Student: The target is a helix-hairpin-helix domain-containing protein from Ignavibacteriota.

Target sequence: MKELPAPLSININKAGIEILTTLPGIGLKTAEKIIALRDSKGGFKKLDELMEVKGIGAQKFNAIKKYLFIE

Starting nanobody, numbered sequentially: QVQLQESGGGLVQPGGSLRLSCAASGSTFSINAMGWYRQVPGKERELVATITRGGRTNFADSARGRFTISRGNAKNTVYLQMNNLKPEDTAVYYCWSADSYTIWMNTWGQGTQVTVSS

Predicted complex (target, then binder):
Amino acid sequence: MKELPAPLSININKAGIEILTTLPGIGLKTAEKIIALRDSKGGFKKLDELMEVKGIGAQKFNAIKKYLFIE
Amino acid sequence: QVQLQESGGGLVQPGGSLRLSCAASGSTFSINAMGWYRQVPGKERELVATITRGGRTNFADSARGRFTISRGNAKNTVYLQMNNLKPEDTAVYYCWSADSYTIWMNTWGQGTQVTVSS
């Protein structure tokens, strides 16, 4: 049984693979790409940078952004 | 490991106010966000409010405008100020914390009863 995360509960710059895969539509391969991009940038500055990840378009980004924050 | 201790619940008349406290102890450096859920018996827990380590907040529609959430000076204590309370706010209120790194380190408190009744 997979439960959605609480709103505003995931720091995108700290979250590991397990936490990232709780996001709707985010599987293991996409979560790995998020971490790789995060590492290459030294951290995300804006949430919409997630759309640079292949597999995260505007629709998927809009579905996940309410769970996320940057701090 | 993190431990959460709620306090401040009780019985209050409609229109009244209560302030809930949640103190976190233990390995608190990994906490990203804290907040409050509530549960009426026989129903699912529902979100009330969240606050990030940096102070950003989110509220359920039922709480918006009546409740505020804040952190203490040391940022290991979270407060829920509940104003203009209504009978439908009656529930067990649970403090909750989100870990930065793994879902298994997310923690719930034991709950505190809030009863709004004339």

Tutor: All structures and binding outcomes here are computed predictions, with nothing measured in an experiment.

Student: What happens when the binder takes A33V in CDR1, N58Y in CDR2, and T102Y and I103P in CDR3?

Tutor: Predicted affinity increases, and this variant becomes the reference. The starting nanobody has no reliable placement on the target. Now its Val33 rests against target Ser9 and Phe69, and Tyr58 against target Pro7 and Leu8. Binder Pro103 meets the target's helical Glu18 and Ile19, which Tyr102 only grazes. Added nonpolar contact probably helps, though no single substitution can take the credit.

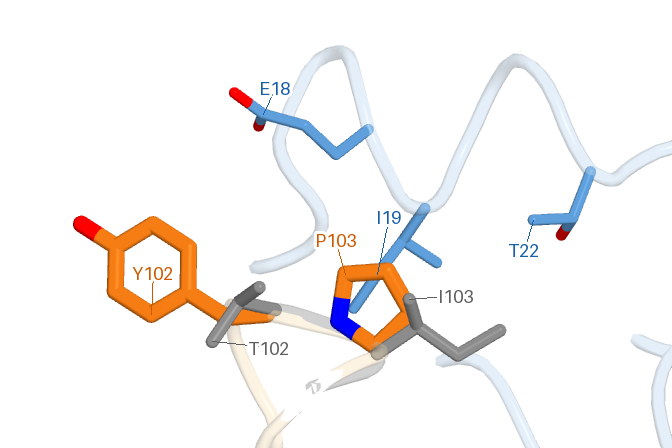
Binder substitutions I103P and T102Y are shown with old side chains in gray, new ones in orange, and target Glu18, Ile19 and Thr22 in blue. Throughout, dashed lines are the polar contacts of just the one model drawn; only those that persist from model to model count as bonds in the text.

Student: What does T52V do in CDR2?

Tutor: The modelled interaction gets much weaker. Binder Thr52 lies against target Leu8 and Phe69 and hydrogen-bonds to Glu71. Valine has nearly the same shape but lacks the hydroxyl, and the nanobody loses its defined placement. That suggests the hydrogen bond matters.

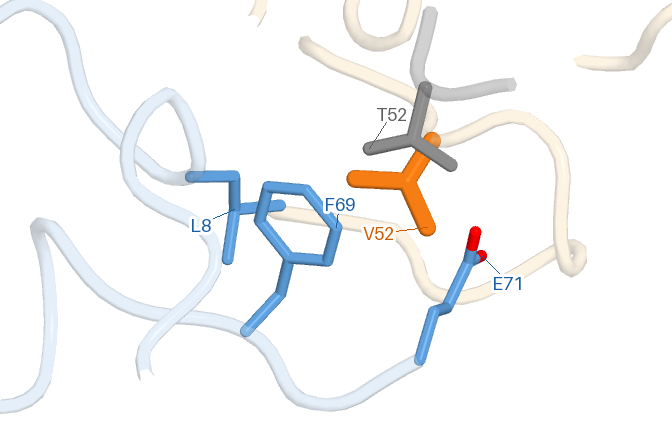
Binder T52V is shown with target Leu8, Phe69 and Glu71.

Student: And V33N with Y101E?

Tutor: This variant is predicted to bind far worse, with no convincing arrangement on the target. Asparagine puts a polar amide where binder Val33 meets target Ser9 and Phe69. Glutamate removes the ring that binder Tyr101 lays against target Lys14, and its opposite charge to that lysine does not rescue the pair.

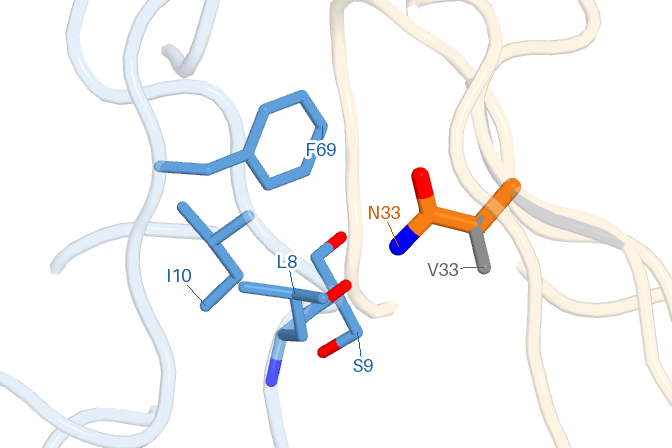
Binder V33N is overlaid on the reference pose, with target Leu8, Ser9, Ile10 and Phe69.

Student: How about G55N in CDR2?

Tutor: Predicted affinity is about the same, so the reference stays. Binder Gly55 only brushes target Glu71, and asparagine makes no consistent target contact, so there seems little to gain or lose.

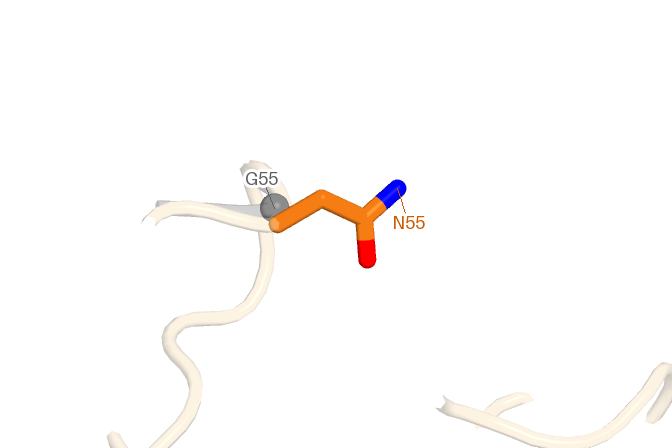
Binder G55N is shown with no target residue close enough to draw.

Student: What about R53K, Y101N, Y102M and P103A together?

Tutor: By the model, this variant is less likely to bind, and its position becomes uncertain. Binder Arg53 and Tyr102 make only glancing contacts in the reference, whereas Tyr101 leans on target Lys14 and Pro103 on target Glu18 and Ile19. Shrinking those last two binder side chains may be the cost, but the effects are not separated.

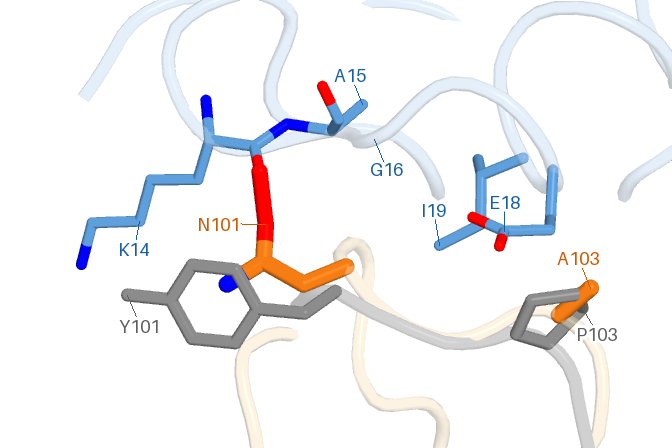
Binder Y101N and P103A are shown with target Lys14, Ala15, Gly16, Glu18 and Ile19.

Student: What if CDR1 takes N32Y and V33L?

Tutor: Predicted affinity decreases sharply, and no dependable complex emerges. Binder Asn32 hydrogen-bonds to the backbone of target Ser9 and, like Val33, touches target Phe69. Both replacements are larger, so they may crowd this patch as well as remove that bond.

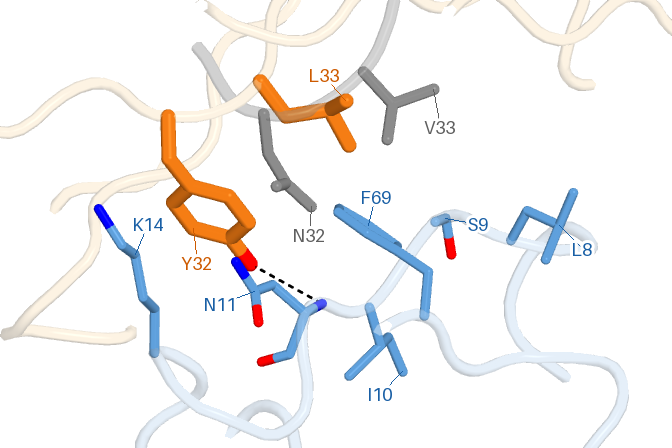
Binder N32Y and V33L are shown with target residues including Ser9, Lys14 and Phe69.

Student: How does T52Y with P103F fare?

Tutor: It is predicted to bind much worse, without a settled placement. Large aromatic rings replace compact binder residues at two contact sites: Thr52 by target Leu8, Phe69 and Glu71, and Pro103 by target Glu18 and Ile19. Poor fit is plausible at either, and tyrosine's distant hydroxyl is unlikely to stand in for threonine's.

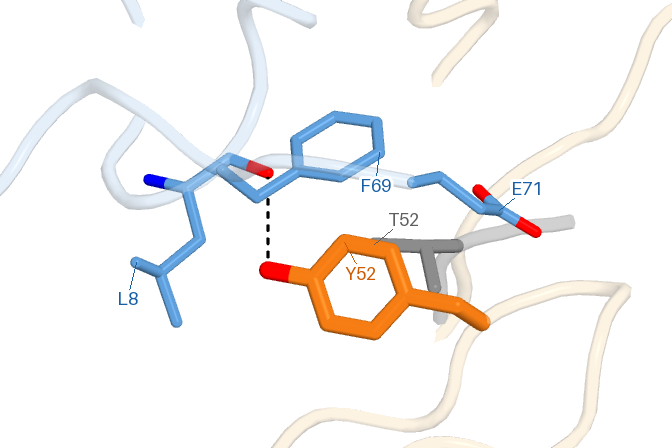
Binder T52Y is shown with target Leu8, Phe69 and Glu71.

Student: And V33L paired with Y101W?

Tutor: The modelled interaction is far weaker, and its geometry is unclear. Leucine enlarges the binder side chain facing target Ser9 and Phe69, while tryptophan enlarges the ring facing target Lys14. Both variants containing Leu33 fare badly, hinting at limited room, although neither isolates it.

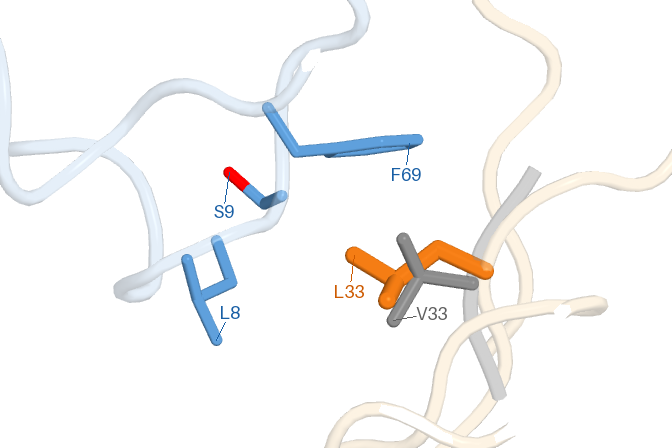
Binder V33L is shown with target Leu8, Ser9 and Phe69.

Student: What comes of N32D and G54D?

Tutor: Binding becomes much less likely, by the model, which cannot place this variant reliably. Aspartate's side chain cannot donate a hydrogen bond to the target Ser9 backbone as binder Asn32 can. Binder Gly54 bonds through its backbone to target Glu71, so aspartate there may bring like charges together.

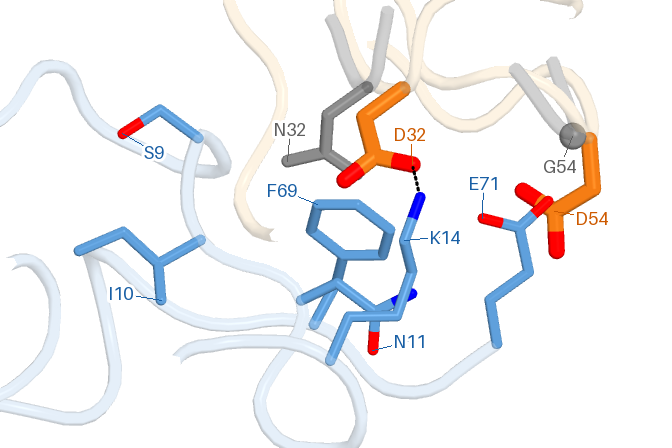
Binder N32D and G54D are shown with target residues including Ser9, Phe69 and Glu71.

Student: What about N32H with Y101Q?

Tutor: This variant is predicted to bind better and becomes the reference. Binder His32 gives up asparagine's contacts with target Ser9 and Phe69 and rests against Lys14. Binder Gln101 hydrogen-bonds to that lysine's backbone, replacing tyrosine's packing. Elsewhere, binder Arg56 gains a hydrogen bond to the target Ile70 backbone, Ser100 bonds backbone to backbone with target Gly16, and Tyr102 settles against target Glu18. The benefit may come from this wider adjustment.

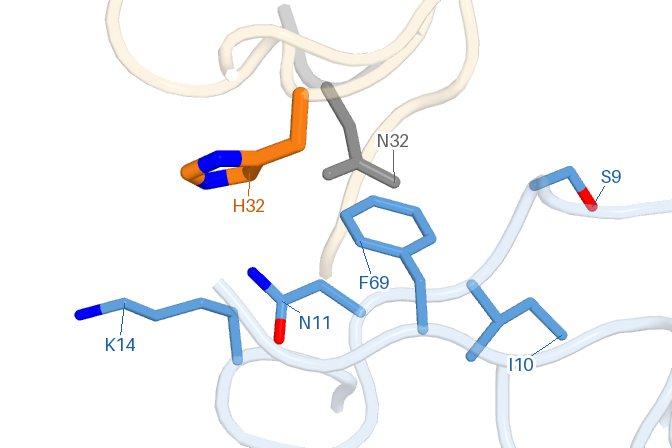
Binder N32H is shown with target Ser9, Ile10, Asn11, Lys14 and Phe69.

Student: From that reference, what does T52N do?

Tutor: Predicted affinity decreases greatly, and the placement becomes unreliable. Asparagine can form hydrogen bonds, but it lacks threonine's methyl group and differs in reach. Together with T52V, this suggests that binder position 52 needs both a snug fit against target Leu8 and Phe69 and a hydroxyl for Glu71.

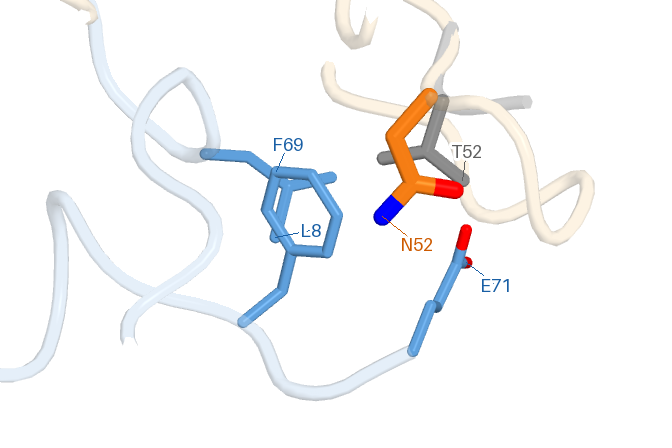
Binder T52N is overlaid on the reference pose, with target Leu8, Phe69 and Glu71.

Student: And V33Y with Y58V?

Tutor: The modelled interaction gets much weaker, with no clear docking arrangement. The swap may overfill the space beside target Ser9 and Phe69 while leaving target Pro7 and Leu8 without the cover of binder Tyr58.

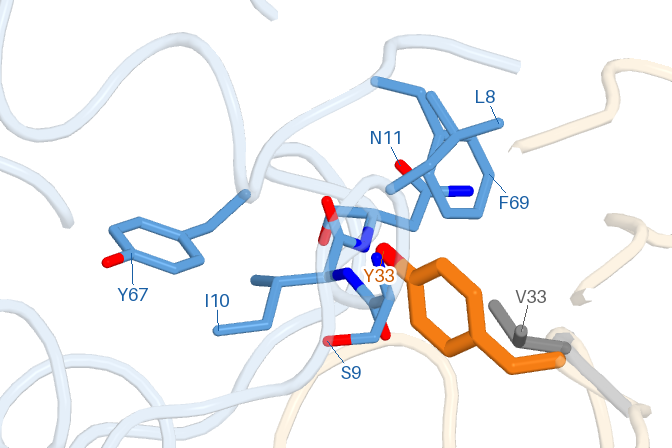
Binder V33Y is overlaid on the reference pose, with target residues including Ser9, Tyr67 and Phe69.

Student: What does G55S do?

Tutor: Predicted binding is essentially unchanged, and the reference keeps glycine. Serine, like glycine, only skims target Glu71. As with asparagine, the result fits a position at the interface's edge.

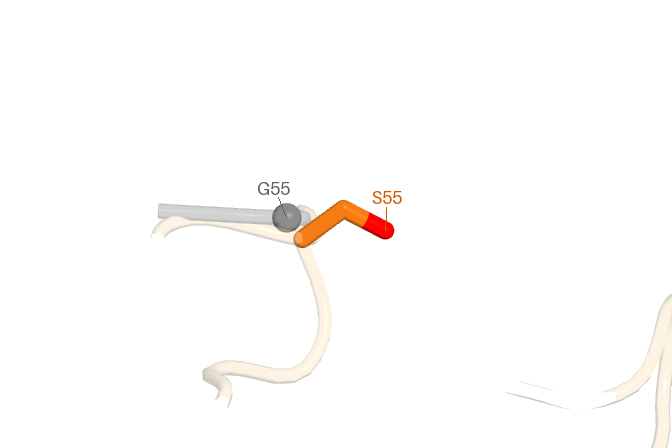
Binder G55S is shown with no target residue near enough to draw.

Student: How about R56M and Y58W?

Tutor: Predicted affinity holds about level, so neither is carried forward. Binder Arg56 loses its salt bridge to target Glu71 and its bond to the Ile70 backbone, while methionine lies against target Phe69 and Glu71 instead. Binder Trp58 covers target Pro7 and Leu8 as tyrosine does. Packing may compensate for the lost polar contacts.

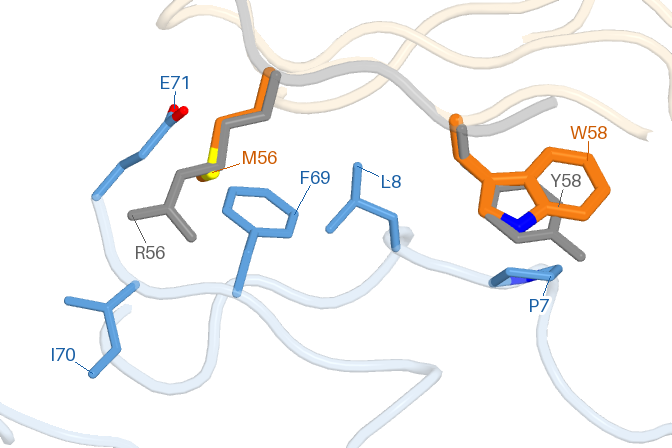
Binder R56M and Y58W are shown with target Pro7, Leu8, Phe69, Ile70 and Glu71.

Student: What happens with D99S and W104F in CDR3?

Tutor: The variant is predicted to bind far worse and has no trustworthy placement. Binder Asp99 scarcely reaches target Ile19, while Trp104 presses against target Glu18. The smaller ring may lose packing, or either substitution may reshape the loop; the contacts do not settle which.

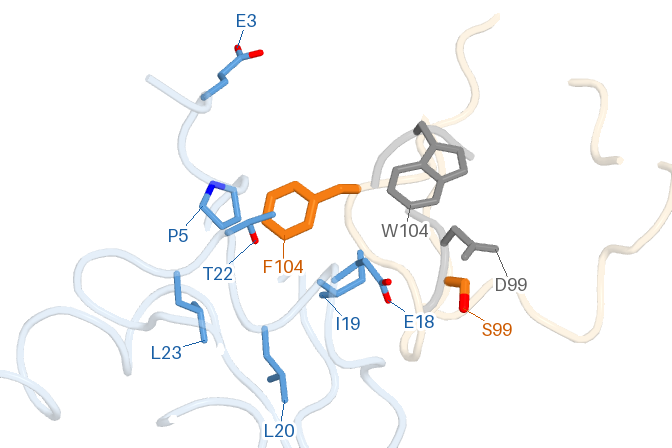
Binder W104F and D99S are overlaid on the reference pose, with target residues including Glu18, Ile19 and Thr22.

Student: And G54R, R56Y, Q101Y and Y102F together?

Tutor: By the model, binding is far less likely, and the complex is poorly defined. In the reference, binder Gly54 and Arg56 make polar contacts at the target's Ile70 and Glu71 end, Gln101 bonds to the target Lys14 backbone, and Tyr102 meets target Glu18. Disturbing both regions at once may be too much.

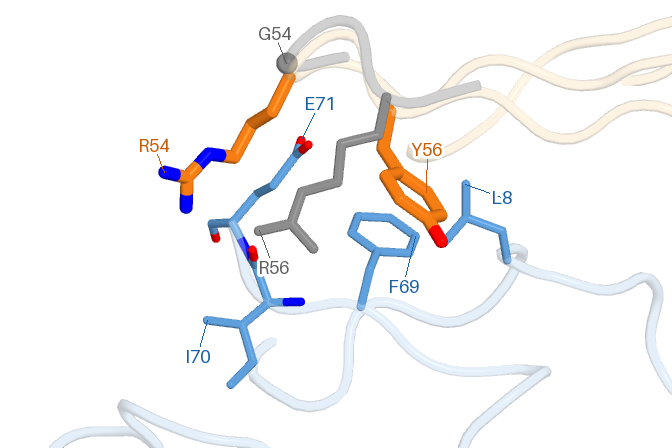
Binder R56Y and G54R are overlaid on the reference pose, with target Leu8, Phe69, Ile70 and Glu71.

Student: What if CDR2 takes T50K, T52V, G54Y and Y58K?

Tutor: Predicted affinity decreases steeply, leaving no credible placement. Lysines bring charge toward the target's nonpolar Pro7 and Leu8, which binder Thr50 grazes and Tyr58 covers, and tyrosine replaces the glycine bonded to target Glu71. T52V is already very damaging alone in an earlier reference, so the others' share is unknown.

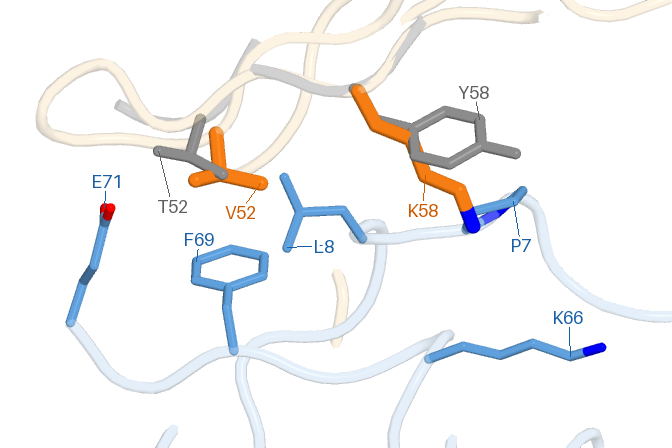
Binder T52V and Y58K are overlaid on the reference pose, with target residues including Pro7, Leu8, Phe69 and Glu71.

Student: How do Y58F and D99W fare?

Tutor: The modelled interaction becomes much weaker, with an uncertain orientation. Phenylalanine keeps a ring for target Pro7 and Leu8, so I suspect the bulky tryptophan replacing binder Asp99, near target Ile19. That aspartate's faint contact does not explain such a loss, however, and the missing Tyr58 hydroxyl could also matter.

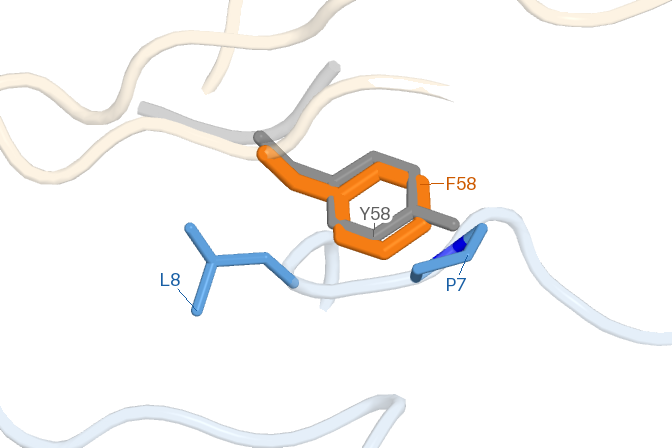
Binder Y58F is shown with target Pro7 and Leu8.

Student: What does S100Q do in CDR3?

Tutor: Predicted affinity increases, and this variant becomes the reference. Binder Gln100 keeps serine's backbone bond with target Gly16, while its longer side chain hydrogen-bonds to the backbones of target Ser9 and Asn11 and lies against Lys14. That reach probably explains the gain. Elsewhere, binder framework residue Leu47 gains contact with target Ala6 and Thr50 bonds to the target Pro7 backbone, though Arg56 loses its bond to target Ile70.

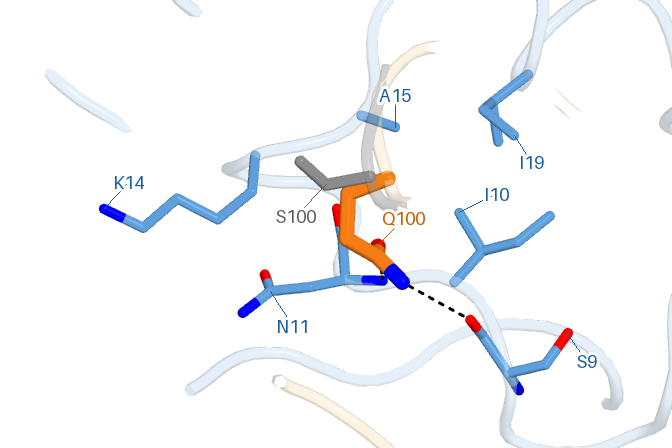
Binder S100Q is shown with target residues including Ser9, Asn11 and Lys14.

Student: Which design is best overall?

Tutor: This last reference, which is predicted to bind far better than the start and has a confidently modelled interface. It carries N32H, A33V, N58Y, S100Q, Y101Q, T102Y and I103P.

Final sequence: QVQLQESGGGLVQPGGSLRLSCAASGSTFSIHVMGWYRQVPGKERELVATITRGGRTYFADSARGRFTISRGNAKNTVYLQMNNLKPEDTAVYYCWSADQQYPWMNTWGQGTQVTVSS

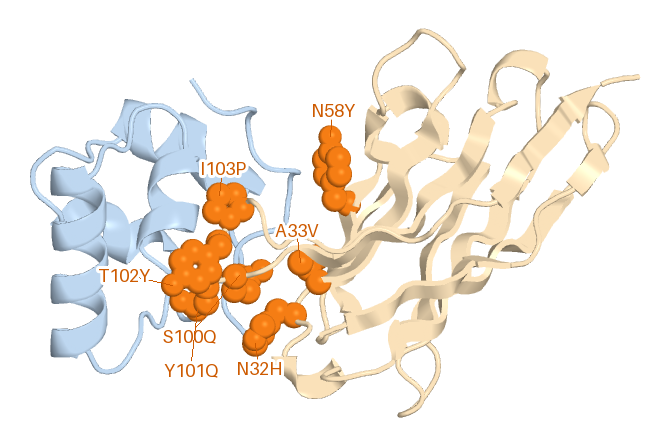
The whole final complex is shown with the target in pale blue, the binder in pale orange, and side chains that differ from the start as orange spheres.

Student: So what does this target want from a binder?

Tutor: The predictions favor closely fitted packing combined with hydrogen bonds to the target's loop backbone. Around target Phe69, they favor compact binder residues: Val33, and Thr52, whose hydroxyl joins the Gly54 backbone in holding target Glu71. Over target Pro7 and Leu8, they favor an aromatic residue at binder position 58, either tyrosine or, alongside Met56, tryptophan.

Binder glutamines at 100 and 101 reach the backbone of target Ser9, Asn11 and Lys14, with binder His32 resting on that lysine. The rings of binder Tyr102, Pro103 and Trp104 cover the target helix at Glu18, the proline also meeting Ile19 and Thr22.

Binder positions 55 and 56 show some tolerance. The clearest thing to avoid is replacing Thr52. The predictions also disfavor larger or polar residues at 33, side chains at 54, and changes to Asp99 or Trp104, though those cautions rest on variants with several substitutions.